Side-chain swaps in a nanobody against Leptospira Prp

The nanobody covers one face of a helix in Prp, the ribosomal processing cysteine protease of Leptospira, along with the loop and strand that follow it. This surface mixes hydrophobic side chains with polar and positively charged ones. All structures and binding outcomes described here are computed, and none is measured.

Target sequence: MIRVKILRKGEEILGFESVGHASAEQGTKGSNLLCAAVGVLIQSLYLHLRKEGKAGPAEVRDGFLKFKILAGLENDPVVRTSFALVRDGLENLRDQYSSEIELIGE

Starting nanobody: EVQLQASGGGLVQPGGSLRLSCAASGIIDSINETSWYRQAPGKQREVVATITKEGRAWYQDSVEGRFTISRDMAKNTVYLQMNSLKPEDTAVYFCNAIVLFFGATAYWGQGTQVTVSS

Computed backbone of the complex, before any changes:
Amino acid sequence: MIRVKILRKGEEILGFESVGHASAEQGTKGSNLLCAAVGVLIQSLYLHLRKEGKAGPAEVRDGFLKFKILAGLENDPVVRTSFALVRDGLENLRDQYSSEIELIGE
Amino acid sequence: EVQLQASGGGLVQPGGSLRLSCAASGIIDSINETSWYRQAPGKQREVVATITKEGRAWYQDSVEGRFTISRDMAKNTVYLQMNSLKPEDTAVYFCNAIVLFFGATAYWGQGTQVTVSS
Repeated sequence: MIRVKILRKGEEILGFESVGHASAEQGTKGSNLLCAAVGVLIQSLYLHLRKEGKAGPAEVRDGFLKFKILAGLENDPVVRTSFALVRDGLENLRDQYSSEIELIGE
Repeated sequence: EVQLQASGGGLVQPGGSLRLSCAASGIIDSINETSWYRQAPGKQREVVATITKEGRAWYQDSVEGRFTISRDMAKNTVYLQMNSLKPEDTAVYFCNAIVLFFGATAYWGQGTQVTVSS
């Protein structure tokens, strides 16, 4: 199961955390299509916000990615729009793979 | 696969300087970010500085203005220039590289000890 958590305080976006892997029924680790789809959404979010100077460095380990929005940018329009884009994609995947994806902190 | 070799630690007096080196080998073109972490005795490992593939640097508040992360593309080496060292900077320093897409992966070098004695 992949657990995705948008870290919030009210409407303020504080960061993002992802933990876990899709089951072997979705493929092996390197070729799992669901893991790849979720991974590209999350990692594109991170890369864009890093390039824009709006996110701090990610904590990365096997099946784990976490990053925070830099202080003072929690309501930034680019941050909000980027999270909304990725949340829409993740919700669509969660709806199709509900036993594999859990979204926390809508 | 990526291999990282960290070096340049040592013993220094407060106010002194050291330069750490992190040499990368293997599939180095895939590295998205290289970072320096440190771990003091009894504390959790913490990120100190990062540099992205594009050359954007980030620093922890406690070291900003004193530490500089830089990259030599020809040598595939990332440096941490540590100036104005304080006893609080005493730790084992580790370099780290992350590779994104198809599962984020972290690679770690061995630690190098930095000791700032008062």

Residues are numbered sequentially along each chain, without an antibody numbering scheme. In the starting model, binder L100 in CDR3 rests against Q43, Y46 and L47 of the target helix. Binder F102 touches target A36, while binder I98, A104 and A106 cover V60 on the target strand. In CDR1, binder E33 forms a hydrogen bond with target Y46 and a salt bridge with target R50. In CDR2, binder T50 hydrogen-bonds to target R50, and binder R56 to the backbone of target K51. Binder V47, T50 and W58 lie against P57 in the target loop.

Candidate 1. The CDR3 swaps F102->I and T105->L leave predicted affinity about the same. Isoleucine gives up the contact that the phenyl ring makes with target A36, and leucine only grazes target V60, as threonine does. A salt bridge appears between binder E54 and target K51. Either the A36 contact matters little or the new charge pair offsets its loss. The starting design is retained.

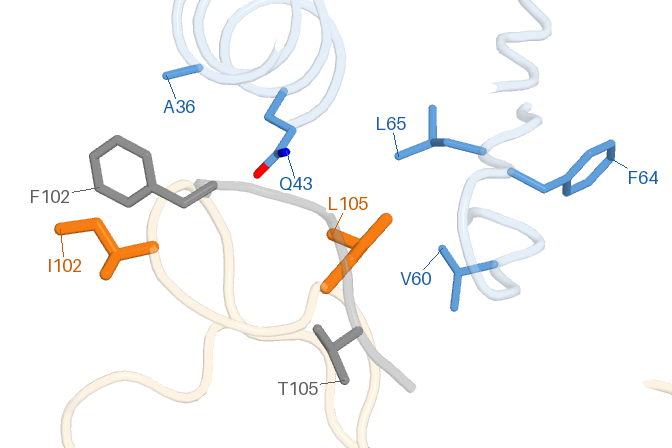
Binder swaps F102->I and T105->L near target A36, Q43 and V60, with old side chains in gray, new ones in orange and target residues in blue. Here and below, any dashes link polar atoms that lie close in one sampled model; the description keeps to bonds found in a majority of the models.

Candidate 2. With L100->I and F102->R in CDR3, the design ranks level with the start. Isoleucine keeps the contacts with target Q43 and L47 but loses Y46. Arginine leaves target A36 and only brushes Q43, while binder T52 settles against target R50. A similar aliphatic side chain thus seems acceptable at binder position 100. Neither swap is kept.

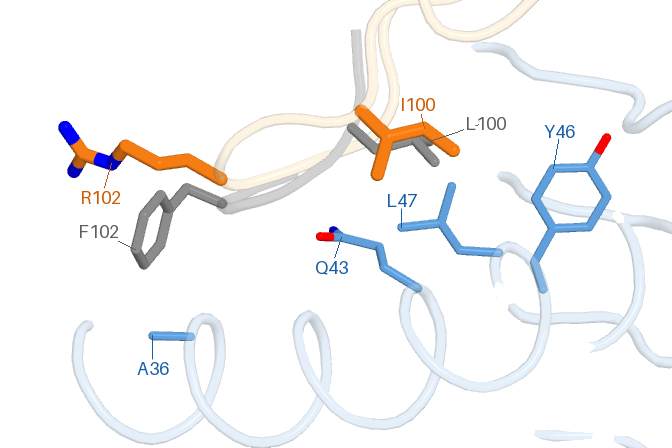
Binder swaps L100->I and F102->R with target A36, Q43, Y46 and L47.

Candidate 3. Combining A57->P in CDR2 with G103->D in CDR3 is expected to enhance affinity. Binder A57 has no stable contact, and proline only just reaches target R50. Binder G103 grazes target Q43, whereas aspartate lies against target K29, a plausible neighbor for an acidic group. Elsewhere, binder N32 meets target L47, binder T52 meets target R50, and the backbone of binder R56 hydrogen-bonds to that same arginine. Binder E33 stops packing against target Y46. Proline may steady CDR2 and aspartate may add charge complementarity, but this candidate cannot separate the two. It becomes the best design so far.

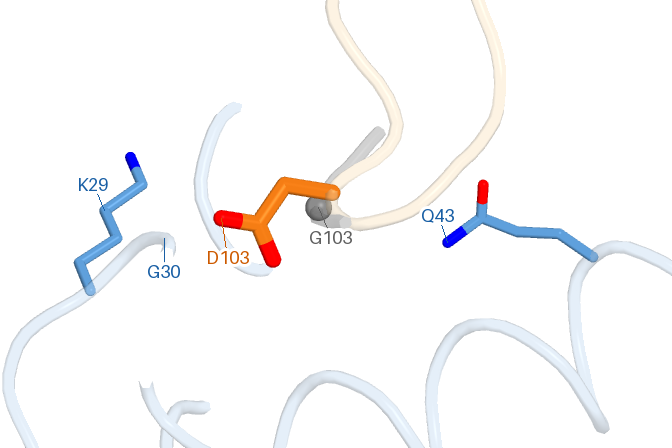
Binder swap G103->D with target K29, G30 and Q43.

Candidate 4. Predicted affinity is far lower when CDR3 carries L100->Q and F102->L. In the best design so far, binder L100 contacts target Q43 and L47, and binder F102 covers target A36 and V40 while its backbone hydrogen-bonds to Q43. The variant cannot be placed on the target with confidence, so its contacts are unknown. A polar amide on the hydrophobic L47 patch is a plausible cause, especially as position 102 has already accepted isoleucine and arginine, but the swaps are not tested apart. Both are discarded.

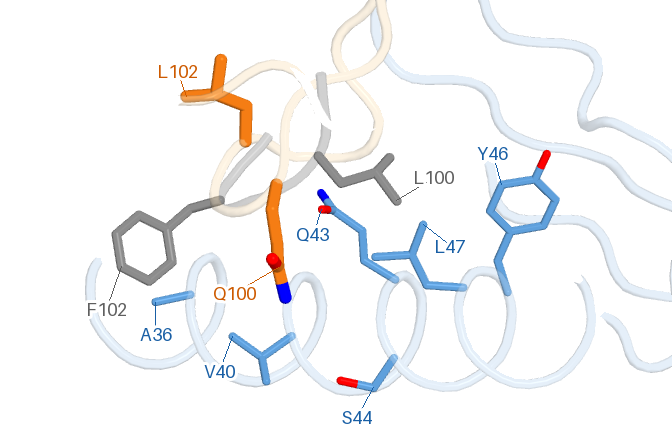
Binder swaps L100->Q and F102->L with target A36, V40, Q43, Y46 and L47.

Candidate 5. P57->N in CDR2 and F101->R in CDR3 are computed to be roughly neutral. Binder asparagine 57 has no lasting contact. Binder F101 lies across target V40, Q43 and L47, and arginine loses all of this packing while preserving the backbone hydrogen bond to Q43. Binder E33 regains its packing with target Y46, but binder N32 leaves target L47 and the backbone bond from binder R56 to target R50 disappears. The result suggests that the ring at position 101 is dispensable. The swaps are not carried forward.

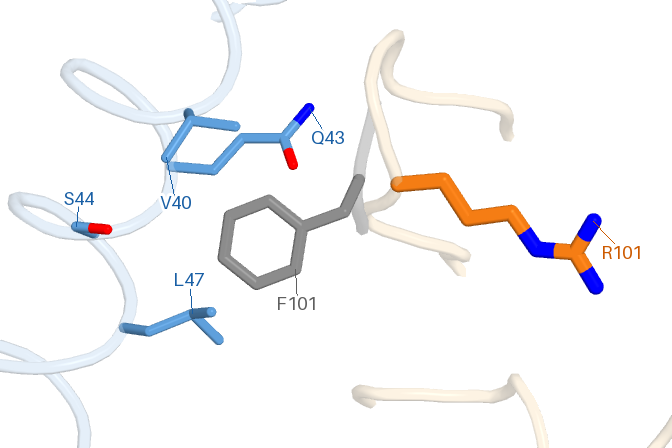
Binder swap F101->R with target V40, Q43, S44 and L47.

Candidate 6. The CDR3 pair F102->Q and A106->M is predicted to impair binding severely. It replaces the ring over target A36 and V40 and enlarges a small residue at the edge of target V60. No reliable bound arrangement emerges, so there are no new contacts to explain the drop. Methionine may be too large for its place beside the target strand, although a contribution from glutamine cannot be excluded. The pair is dropped.

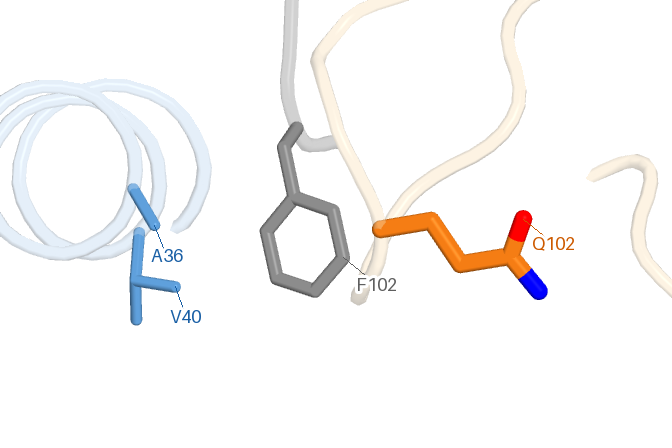
Binder swap F102->Q with target A36 and V40.

Candidate 7. Reverting D103->G on its own leaves the ranking essentially unchanged. The contact with target K29 goes, and the glycine backbone hydrogen-bonds to target Q43 while the equivalent bond from binder F101 is lost. The aspartate therefore appears unnecessary in this setting, and Q43 can take its partners from different parts of CDR3. The best design so far keeps D103.

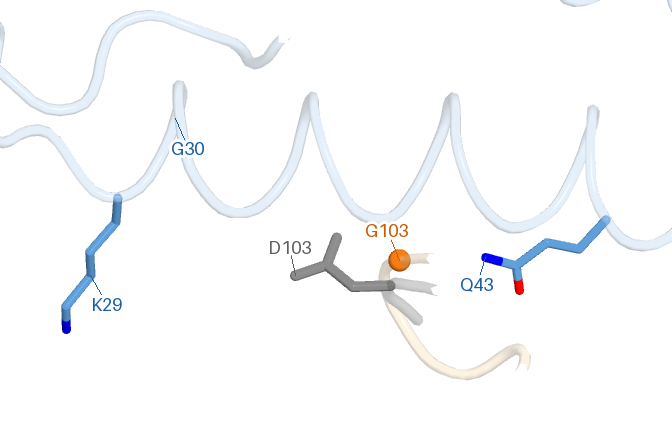
Binder swap D103->G with target K29, G30 and Q43.

Candidate 8. I51->L in CDR2 has no clear effect on predicted affinity. Isoleucine is only marginally in touch with target R50, and leucine makes no persistent contact. Binder N32 also comes away from target L47, at no evident cost. This fits a conservative change at a position that contributes little to the interface. I51 stays.

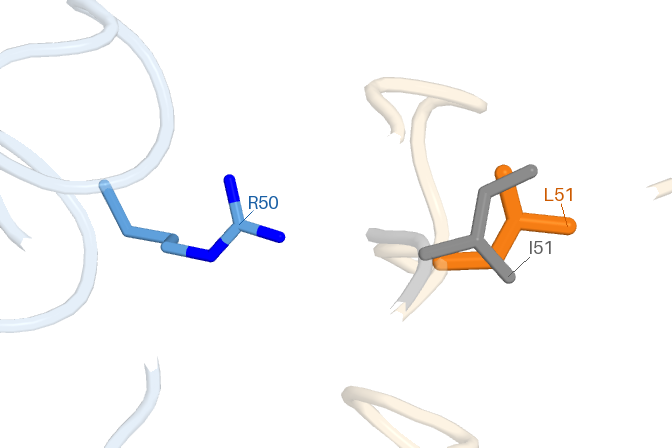
Binder swap I51->L beside target R50.

Candidate 9. The single CDR3 swap F102->M ranks alongside the best design so far. Methionine only skims target A36 and Q43, replacing both the ring's packing against A36 and V40 and the backbone bond to Q43. Binder A104 also loses target V60. Since these losses cost so little, an aromatic group at position 102 does not seem to be required. The swap is not adopted.

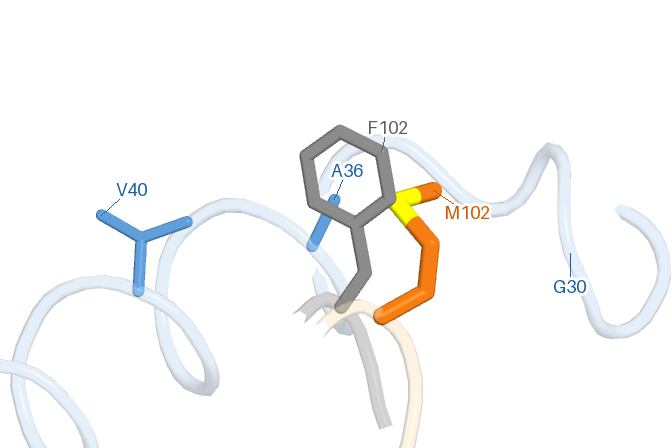
Binder swap F102->M with target G30, A36 and V40.

Candidate 10. Two CDR2 swaps, T52->S and P57->V, are expected to leave affinity much as it is. Serine lacks the methyl group of threonine and retains only a light touch on target R50, while valine is as peripheral as proline. Binder R56 now packs against target R50 and binder E33 against target Y46. In exchange, binder N32 loses target L47, binder E54 loses its packing with target K51, and binder T50 loses its hydrogen bond to target R50. These shifts may simply balance, and neither swap is retained.

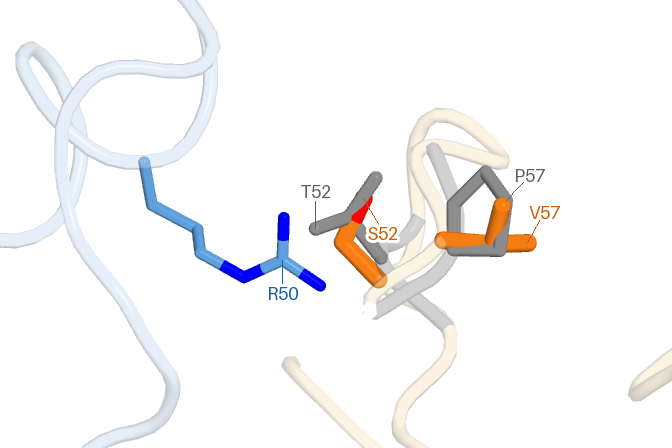
Binder swaps T52->S and P57->V beside target R50.

Candidate 11. P57->Y in CDR2 is computed to be neither favorable nor unfavorable. The large ring finds no stable partner on the target. Binder E33 again packs against target Y46, binder N32 leaves target L47, and target R50 loses its hydrogen bonds with binder T50 and the backbone of binder R56. Proline is thus replaceable here, as aspartate is in candidate 7, so the gain in candidate 3 cannot be assigned to either alone. Proline remains in place.

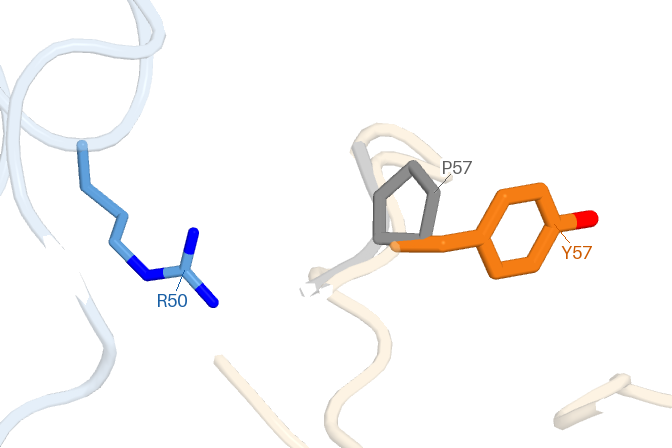
Binder swap P57->Y beside target R50.

Candidate 12. Introducing F102->Y and A104->Y into CDR3 gives about the same predicted affinity. Binder Y102 contacts target G30 and A36, giving up V40 and the backbone bond to Q43. Binder A104 lies against target Q43 and V60, and its tyrosine replacement keeps Q43 but trades V60 for G63, F64 and L65. Binder E33 gains packing with target Y46, and binder R56 loses its backbone bond to target R50. The added aromatic bulk fits but brings no apparent net benefit, and it is not carried forward.

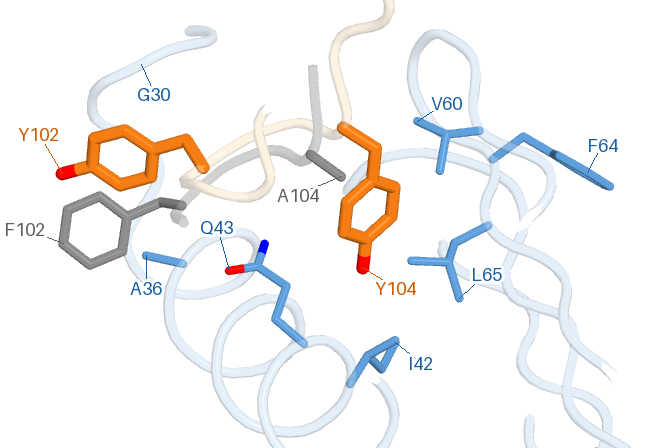
Binder swaps F102->Y and A104->Y with target G30, A36, Q43, V60, F64 and L65.

Candidate 13. With F101->N and F102->G at the tip of CDR3, predicted affinity is higher. The packing of both rings is gone, from target V40, Q43 and L47 at position 101 and from target A36 and V40 at position 102. Binder A104 also leaves target V60. Both new residues keep their backbone hydrogen bonds to target Q43, however, and the backbone of binder D103 now joins them. Asparagine and glycine readily adopt tight turns, so the pair may let the loop fit more closely around the glutamine amide. The gain belongs to the two swaps jointly, and this is the new best design so far.

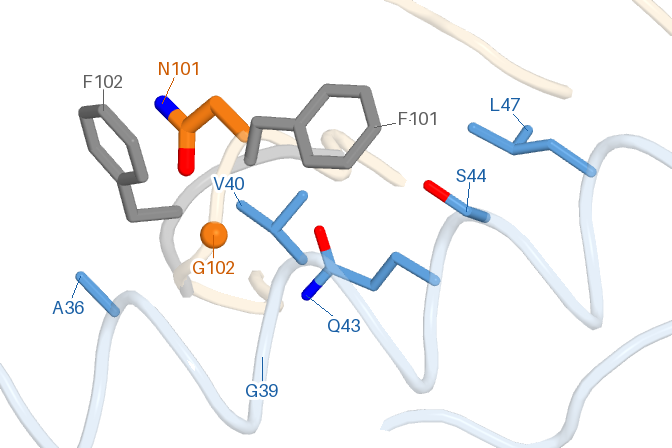
Binder swaps F101->N and F102->G with target A36, V40, Q43 and L47.

Candidate 14. T50->S in CDR2 is predicted to improve binding. Serine still lies against target P57 but lacks the hydrogen bond that threonine makes to target R50. At the same time, the positive charge of binder R56 is no longer close to that of target R50. The smaller side chain may give the target arginine room to settle, and relief of repulsion may outweigh the lost bond. The swap is kept in the best design so far.

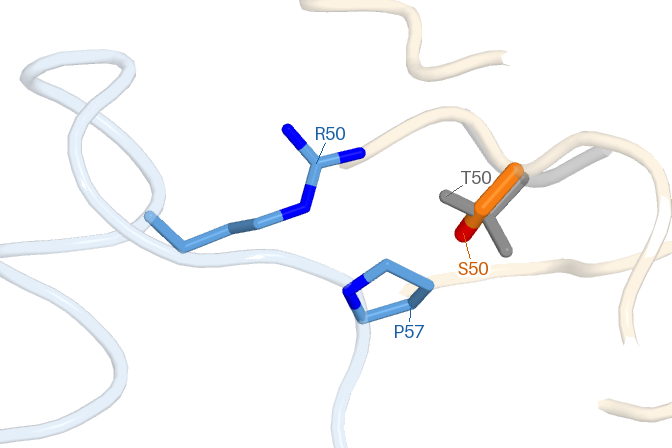
Binder swap T50->S with target R50 and P57.

Candidate 15. The double reversion S50->T in CDR2 and D103->G in CDR3 ranks lower. Threonine keeps the contact with target P57 and restores the hydrogen bond to target R50, and glycine preserves the backbone bond to target Q43, so the contacts do not explain the decline. Candidates 7 and 14 point to threonine as the likelier cause, though aspartate could matter more in the remodelled loop. The best design so far retains S50 and D103.

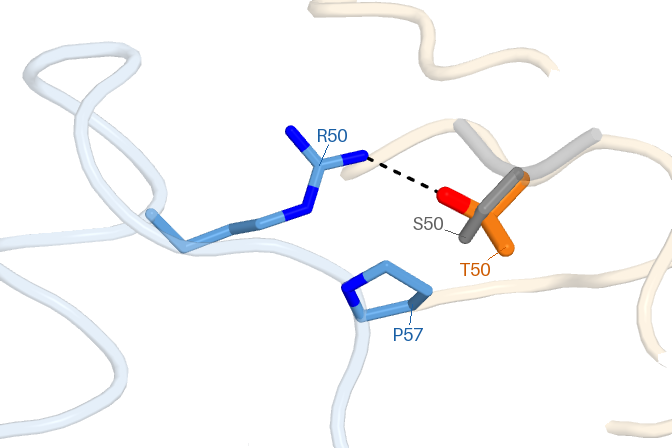
Binder swap S50->T with target R50 and P57.

Candidate 16. E33->M in CDR1 together with R56->T in CDR2 is expected to reduce affinity. Binder E33 hydrogen-bonds to target Y46 and both packs and forms a salt bridge with target R50. Methionine loses all of this and turns to target P57 and A58. Threonine keeps the backbone bond to target R50, but lacks the arginine's hydrogen bond to the backbone of target K51 and its packing with K51 and G53. Losing these polar contacts probably accounts for the result, though the share of each swap is unknown. Neither is kept.

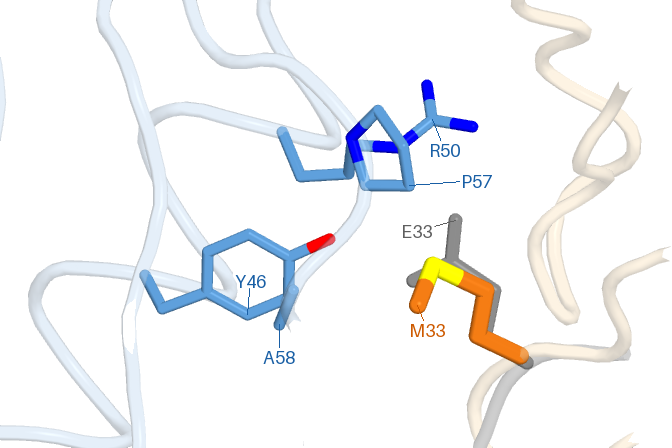
Binder swap E33->M with target Y46, R50, P57 and A58.

Candidate 17. For P57->L in CDR2, the predicted affinity hardly moves. Leucine, like proline, sits at the very edge of target R50, and the backbone bond from binder R56 to that arginine is lost. This agrees with the tolerance seen for asparagine, valine and tyrosine at this position. The swap is not taken up.

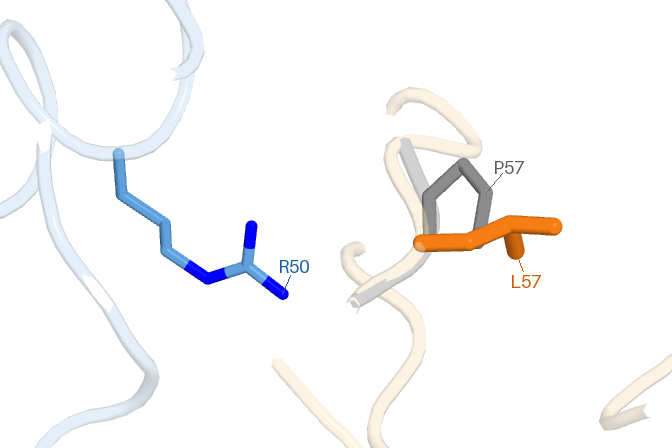
Binder swap P57->L beside target R50.

The best design overall is candidate 14, which carries T50->S, A57->P, F101->N, F102->G and G103->D. It ranks far higher than the starting nanobody, and its interface is predicted with confidence.

Final nanobody: EVQLQASGGGLVQPGGSLRLSCAASGIIDSINETSWYRQAPGKQREVVASITKEGRPWYQDSVEGRFTISRDMAKNTVYLQMNSLKPEDTAVYFCNAIVLNGDATAYWGQGTQVTVSS

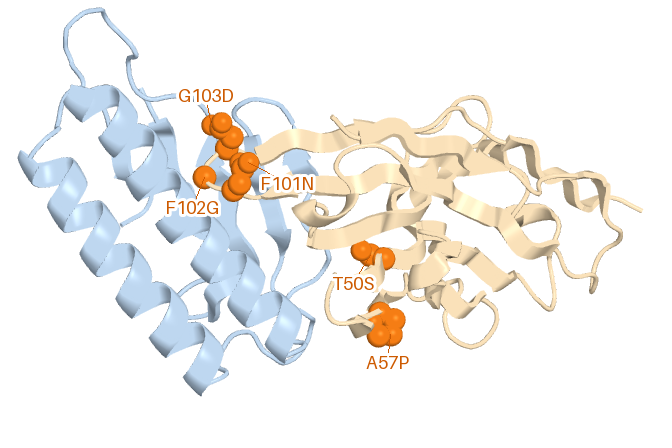
The final complex, with the target in pale blue, the binder in pale orange and the side chains that differ from the start as orange spheres.

On the target helix, the predictions favor an aliphatic residue at binder position 100, against Q43 and L47, followed by a compact N101, G102 and D103 turn whose backbone hydrogen-bonds to target Q43. Aromatic side chains are not needed in that turn. Around the basic end of the helix, the favored design has acidic E33 paired with target Y46 and R50, acidic E54 paired with target K51, and R56 reaching the backbone of K51. At binder position 50, serine is preferred to threonine. Binder V47, S50 and W58 cover target P57, and binder I98 and A106 cover target V60, although V47, E54, W58 and I98 are never varied. Binder position 57 accepts a wide range of side chains.

The predictions argue against replacing binder E33 and R56 together with uncharged residues. They also warrant caution with a polar residue at binder position 100 or a bulky one at 106, although each of these appears only alongside a swap at position 102.